Fitting a minibinder to a PemK/MazF family toxin

A surface that mixes prolines and aliphatic side chains with hydroxyls and charges poses a double problem: a binder must cover the nonpolar parts while compensating the polar groups for any water it displaces. The site considered here is such a surface, formed by strands and loops of a type II toxin-antitoxin system PemK/MazF family toxin from a Chloroflexota bacterium.

The target sequence is: MGDTFKRQRRSDVATIGSEGGGYPRRGEIWSVDLPNQPGDPHTPRPALIVSTDVRNRLAGDVVVVPLSTRLHRLPTHVFIPAGVGGIPLDSMAKCEQITTLDKQFLTDGPMGERVRDGLLAEIVYAVRRAIGEIIPLSDVPVRTRTSRRRTNP

The starting design, a minibinder of 65 residues, is: MNLTPRERIFLNMLLNYFSDEEEEININYLTREQIIEKLYEAREKSKGEPKKHAMAEYLLKKVQQ

Folding the sequences together gives this model.
């Protein structure tokens, strides 16, 4: 006799629904088709969702930072190790390329768990640099190396 | 080329990872033959990195189908 017919007795009180259903969330990395020059094909790349979840739920577009596996280290780039957000390869978030993206161009995702808040803070800081925020003068870190070793001849 | 959207992302990521070019590669500008040549290069350069080498071999097989 099938007891499975009675398994799913749910209390409606326990249902705290997400009224917007599924939507991309801040901190998720998605596969996207990035727009290019008119007449050019879109570029298939991963991108990090950085817009607030209110926008992510209610608007037709999101704000993203594209990722690249070309590991150029610039002040506006943030390193993202393989595995973070589900990406398979070490990547740089290219924050100077922050853009709006219509949700129809989110082709697959999320690739994994949302990235940690600390990484999002680094991304925000790099975006601020990319859009010209004047950073207070700071000493360039003088990296003191151990004294020159003398090889024993 | 019978690549899923996820596989197209992985291909583009892999080719950019091993590229010596200044500009970001967009596989949608490339012919199948050009993609195969770049995958051969990626496979060679990924020796010693088992997961990347396996990714290159898998994608090379998929593209050549």
């Amino acid at each position: 006799m099938g007891d499975t017919f009675k398994r799913q007795r749910r209390s409606d009180v326990a249902t705290i629904g997400s009224e917007g259903g599924g939507y991309p969330r801040r901190g998720e990395i998605w596969s996207v088709d990035l727009p290019n020059q008119p007449g050019d094909p879109h570029t298939p790349r991963p991108a990090l969702i950085v817009s607030t979840d209110v926008r992510n739920r209610l608007a037709g577009d999101v704000v993203v930072v594209p990722l690249s596996t070309r590991l150029h280290r610039l002040p506006t780039h943030v390193f993202i190790p393989a595995g973070v957000g589900g990406i398979p390869l070490d990547s740089m978030a290219k924050c100077e390329q922050i853009t709006t993206l219509d949700k129809q161009f989110l082709t697959d995702g999320p690739m994994g768990e949302r990235v940690r808040d600390g990484l999002l803070a680094e991304i925000v800081y790099a975006v601020r640099r990319a859009i010209g925020e004047i950073i207070p003068l700071s000493d360039v870190p003088v990296r003191t190396r151990t004294s020159r070793r003398r090889t024993n001849p | 080329m019978n690549l899923t959207p996820r596989e197209r992302i992985f291909l583009n990521m892999l080719l950019n990872y091993f590229s010596d070019e200044e500009e970001e590669i967009n596989i949608n500008y490339l012919t199948r033959e050009q993609i195969i040549e770049k995958l051969y290069e990626a496979r060679e350069k990924s020796k010693g990195e088992p997961k990347k080498h396996a990714m290159a071999e898998y994608l090379l097989k998929k593209v050549q189908q």

In the model, the binder engages the toxin mainly through its first helix and the loop that follows. Each variant is made from the current lead, initially the starting design, and compared with it. All structures, and all judgments of stronger, weaker or unchanged binding, come from computation rather than measurement.

The first edit is M13Q, in helix 1. Binder M13 lies against target P46, T69, P88 and L89 and makes a backbone hydrogen bond to T69. With glutamine swapped in, the design ends up a far weaker predicted binder. The variant cannot be placed reliably on the target, so its contacts are unknown. Glutamine has roughly the reach of methionine, but its amide is probably costly to bury among largely nonpolar neighbours.

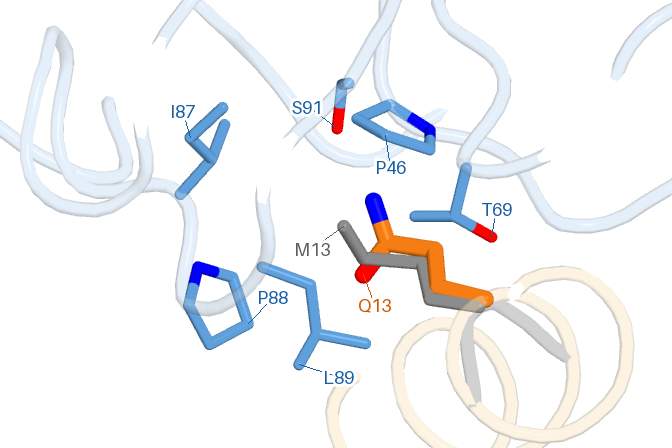
M13Q is overlaid on the starting pose near target P46, T69, P88 and L89, with the old side chain gray, the new one orange and target residues blue. Here and below, any dashes link polar atoms that lie close in one sampled model; the discussion ignores those that don't recur across predictions.

I25R alters a binder loop residue that only grazes target T43. Carrying this edit, the binder is impaired in predicted binding. The arginine also only grazes T43, while binder Y29 loses its packing against target D40 and binder S19 gains a backbone hydrogen bond to target R70. These mixed changes do not clearly explain the decline.

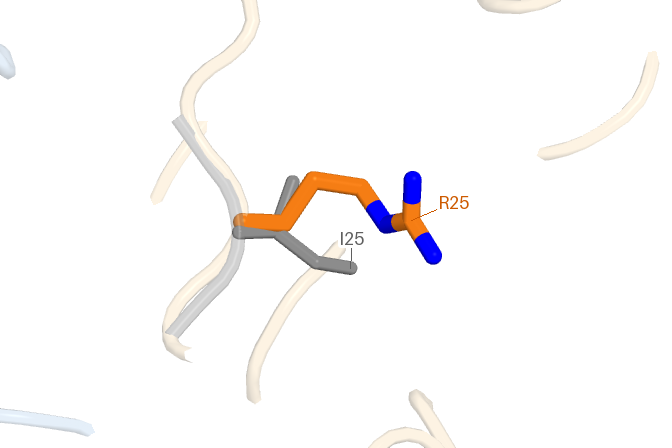
The binder is shown at I25R, with no target residue near enough to draw.

M13L offers a branched hydrocarbon to the methionine's partners, target P46, T69, P88 and L89. Here the computed call is that binding is sharply down. Leucine keeps the other contacts but misses L89; binder M55 also leaves target P88, although binder E24 gains a salt bridge to target K94. Hydrophobicity alone seems insufficient at position 13, where length and flexibility may matter too.

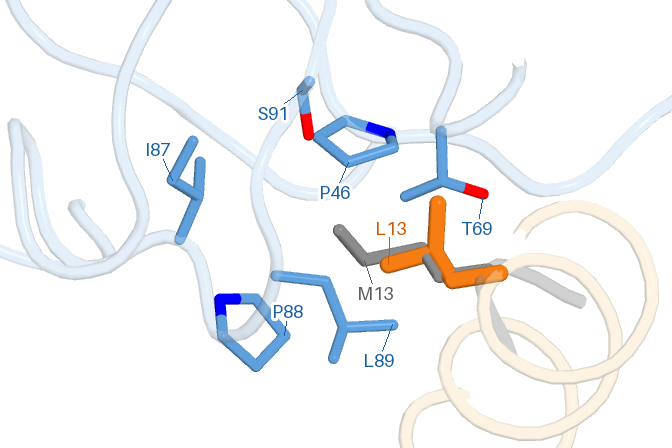
M13L appears among target P46, T69, I87, P88, L89 and S91.

N12L replaces a helix 1 asparagine that rests on target P44. Swap in leucine and the design is predicted to bind much like the current lead. L12 lies against target R45 instead, and binder M13 adds target I87, but binder N26 and N28 lose their contacts with target P41. The gains and losses plausibly cancel.

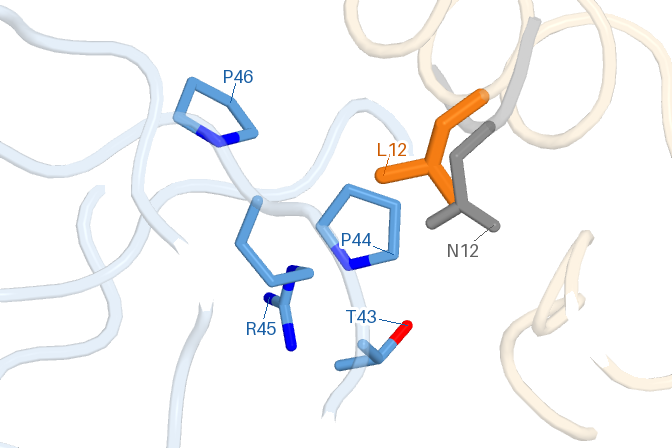
N12L is shown beside target T43, P44, R45 and P46.

E23Q removes the charge from a binder loop residue at the fringe of target R70. With this edit, modelled binding is essentially unchanged. Glutamine stays just as peripheral, while binder M55 gains contact with target L89 and binder N28 loses its packing on target P41. The acid at position 23 apparently contributes little, despite the nearby arginine.

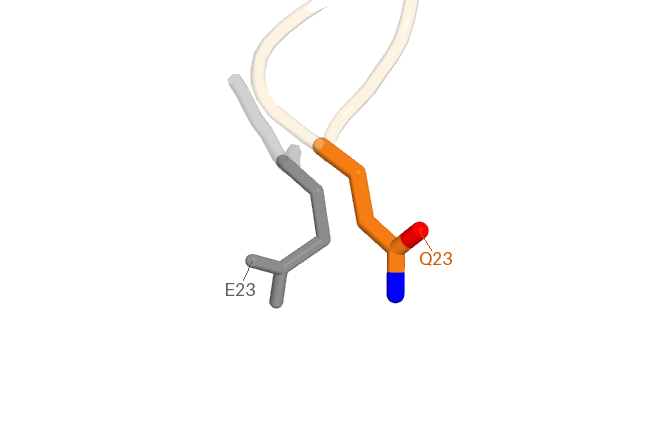
The view of E23Q has no target residue within drawing distance.

I9L and N12Y come together in helix 1, where I9 contacts target S31, P44, R45 and P46, and N12 contacts P44. For the pair, predicted binding is flat. L9 retains its neighbours and adds target M111, while Y12 hydrogen bonds to R45 and lies against R45 and P46. Binder R8 reaches target P44, but binder N26 loses its hydrogen bond to target T43. The added contacts bring no net advantage, and the effects of the two edits cannot be separated.

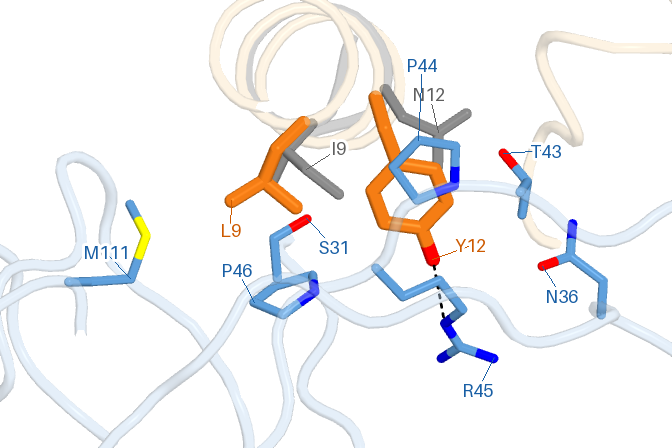
I9L and N12Y are drawn with target residues including S31, P44, R45, P46 and M111.

Another variant combines E49M and K52A. Binder E49, in a loop, has no persistent target partner, whereas K52, in helix 3, leans on target L89. With both swapped in, the design ends up a stronger predicted binder and becomes the current lead. M49 likewise finds no partner, and A52 scarcely reaches L89, so no new contact explains the gain. Removing a charge beside the leucine might help, but neither edit is tested alone.

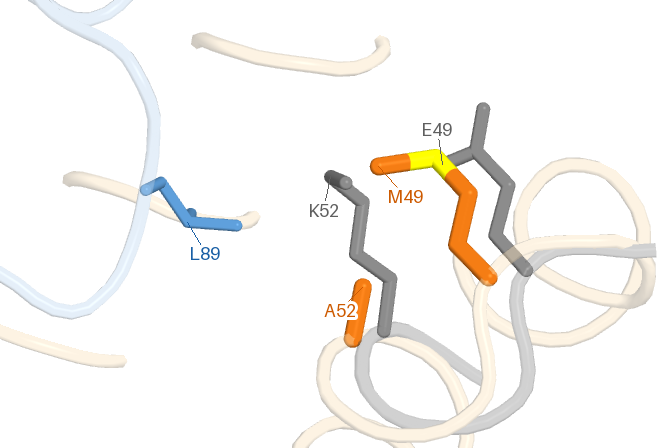
K52A and E49M are shown with target L89.

E41K reverses a charge in binder helix 2, at a position without sustained target contact. Carrying it, the binder is expected to match the current lead. Lysine does not engage the target either, which probably explains the indifference.

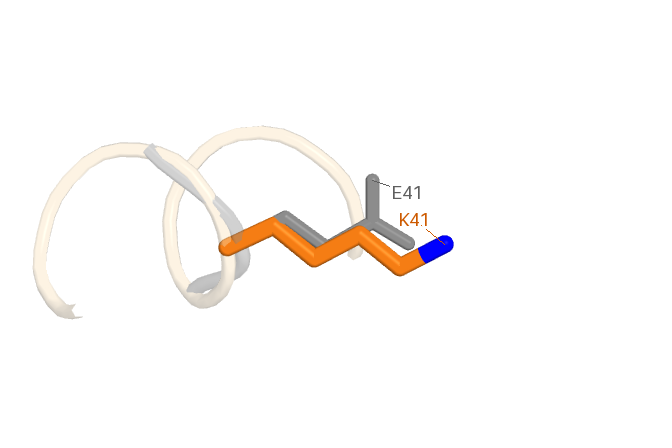
E41K is pictured with no target residue close enough to include.

N16S shortens a helix 1 side chain that lies against target R70. The prediction is that binding goes down. S16 makes a backbone hydrogen bond to R70 in place of that packing, and binder S19 trades its side-chain hydrogen bond to R70 for a backbone one. Binder N26 and N28 also lose contact with target P41. Asparagine may therefore help seat both the arginine and the binder's loop.

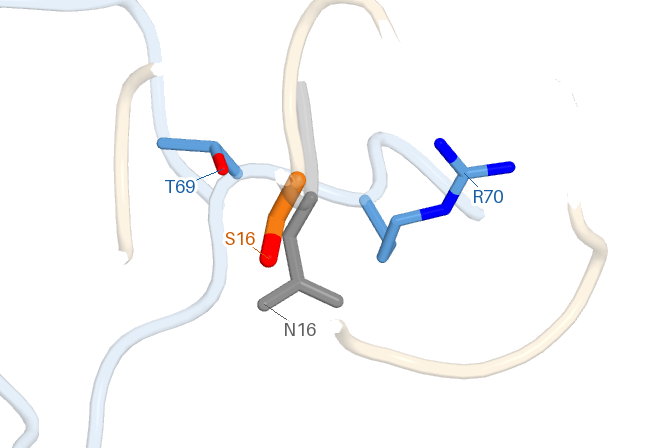
N16S is seen next to target T69 and R70.

M13V edits the methionine that, in the current lead, touches target P46, T69 and P88. Substitute valine and the design is predicted to bind far more weakly. V13 keeps P46 and T69, including the backbone hydrogen bond, but falls short of P88. Binder N12 also leaves target P44, and binder N26 loses hydrogen bonds to the backbone of target P41 and H42. Together with glutamine and leucine, valine suggests that this position needs a side chain at once long, unbranched and nonpolar.

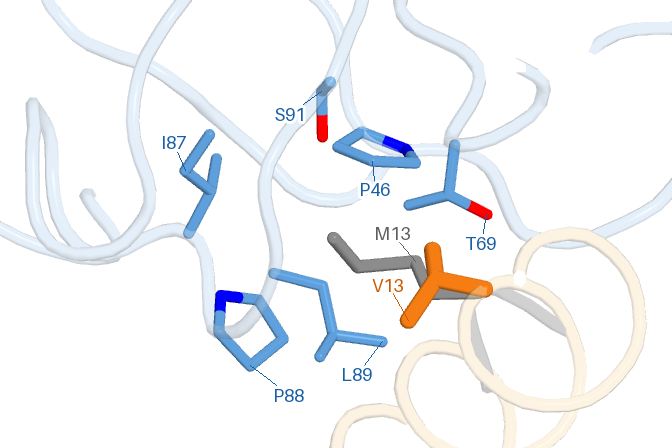
M13V is displayed with target residues including P46, T69, P88 and L89.

F10A removes a helix 1 aromatic ring that covers target P88 and M111. With alanine there, computed binding is about the same. A10 has no lasting target contact, while binder M55 gains one with target L89. Either the ring contributes little or the neighbouring packing compensates for its removal.

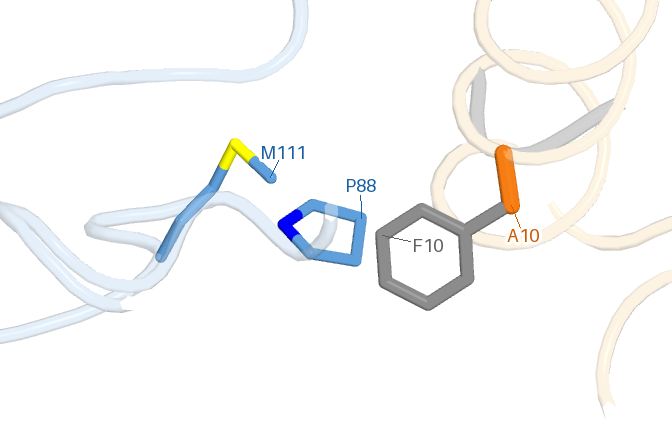
F10A is shown with target P88 and M111.

S19Y enlarges the binder loop serine that hydrogen bonds to target R70. For this edit, predicted binding is down. Tyrosine only brushes R70, and a new salt bridge between binder E24 and target K94 does not make up the difference. Both side chains carry a hydroxyl, but the ring probably holds it too far out to preserve the bond.

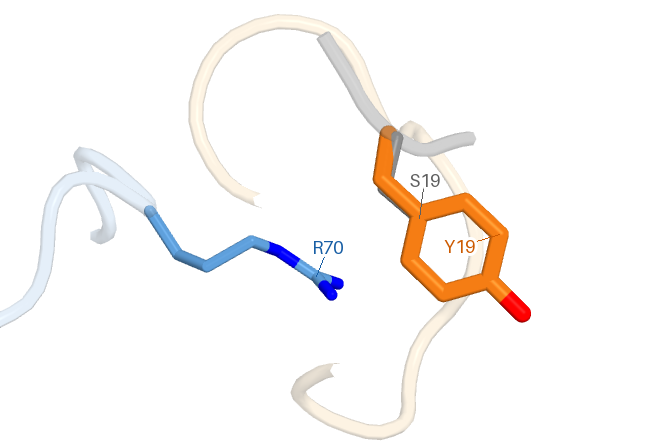
S19Y appears alongside target R70.

Y29R changes a binder loop tyrosine that hydrogen bonds to target D40 and lies against D40 and P41. Swap in arginine and the design becomes a stronger predicted binder, so Y29R joins E49M and K52A in the current lead. R29 forms a salt bridge with D40 and still rests on P41. The likely benefit is that its charged tip complements the carboxylate without sacrificing contact with the proline.

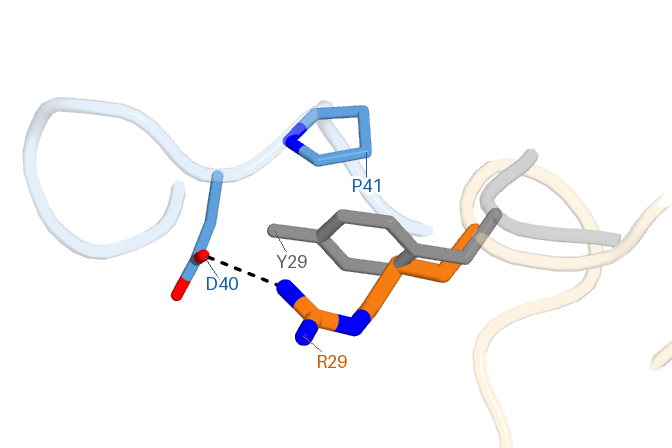
Y29R is drawn beside target D40 and P41.

K61R exchanges one basic residue for another in binder helix 3, where the lysine has no regular target partner. Carrying it, the binder is effectively unchanged in modelled binding. Arginine acquires no partner either, and a conservative edit outside the interface plausibly has little to alter.

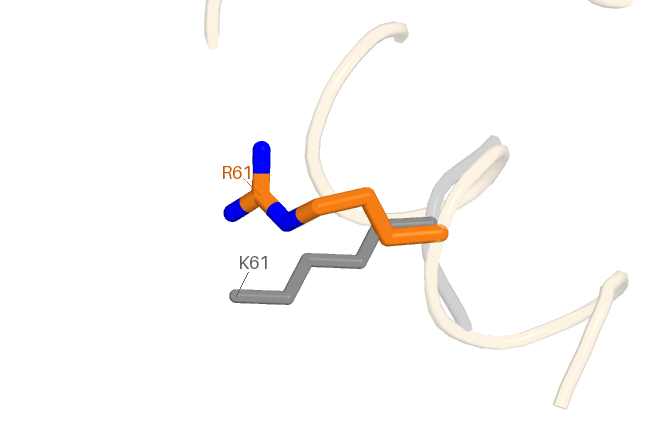
K61R is shown without target residues, none being close enough.

I9F and L14I are paired in helix 1. Binder I9 sits against target S31, P44, R45 and P46, while binder L14 only skims target L89. The computed call is a large drop in binding. F9 adds target M111, I14 remains marginal and binder M13 reaches L89, but binder N12 leaves P44, and binder S19 and N26 lose their hydrogen bonds to target R70 and T43, respectively. The bulky ring may displace the helix, or the β-branched isoleucine may strain it; this variant cannot distinguish the two.

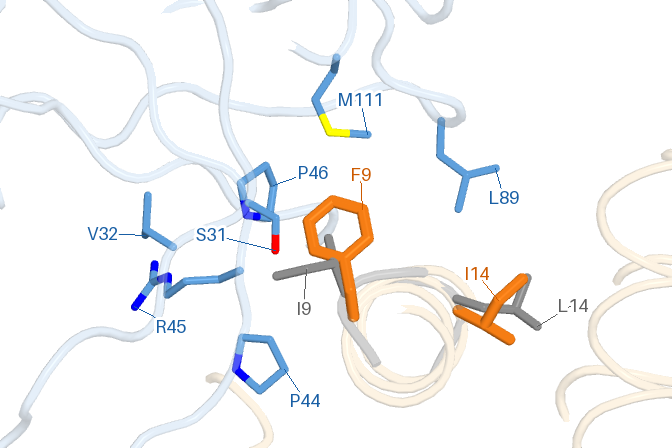
I9F and L14I appear with target residues including S31, P44, R45, P46, L89 and M111.

I9T puts a smaller, hydroxyl-bearing residue where the isoleucine meets target S31, P44, R45 and P46. With threonine swapped in, the design is predicted to bind more strongly and becomes the current lead. T9 gives up P44 but keeps the other neighbours and hydrogen bonds to S31, while binder F10 gains contact with target M111. Threonine probably suits this mixed patch because it retains a branched shape for packing and supplies a partner for the serine hydroxyl.

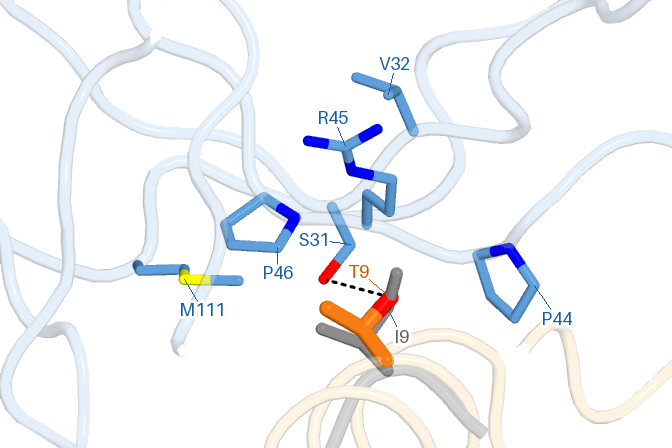
I9T is shown among target S31, V32, P44, R45, P46 and M111.

The best design overall carries I9T, Y29R, E49M and K52A, and its predicted binding is far better than that of the start. Its sequence is: MNLTPRERTFLNMLLNYFSDEEEEININRLTREQIIEKLYEAREKSKGMPKAHAMAEYLLKKVQQ

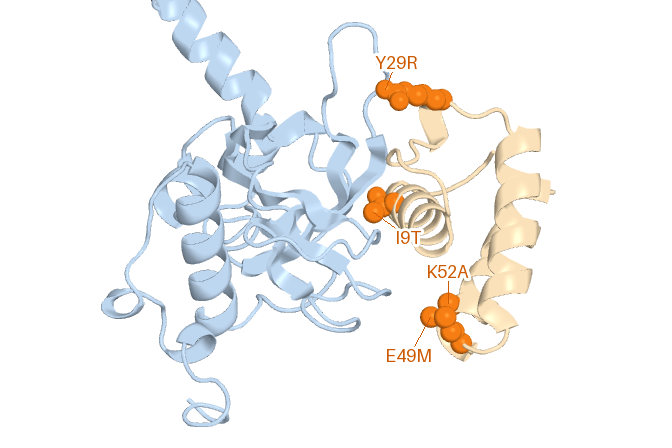
The whole final complex shows the target in pale blue and the binder in pale orange, with side chains that differ from the start as orange spheres.

The predictions favor an interface carried by helix 1 and the following loop. On the helix, they favor methionine at binder position 13, reaching between target P46, T69, P88 and L89; a compact hydrogen-bonding residue, threonine, at position 9 beside target S31; and asparagine over serine at position 16 against target R70. In the loop, they favor a small hydroxyl side chain at position 19 for R70 and arginine at position 29 for target D40. The modelled salt bridge from binder R6 to target D108 and the hydrogen bonds of binder E24, N26 and N28 also belong to this interface, although no edit tests them directly. E49M and K52A are supported only as a pair, and positions 10, 12, 23, 41 and 61 tolerate the replacements tried. The predictions argue against polar or shorter, branched residues at position 13, tyrosine at 19, arginine at 25, and phenylalanine at 9 combined with isoleucine at 14.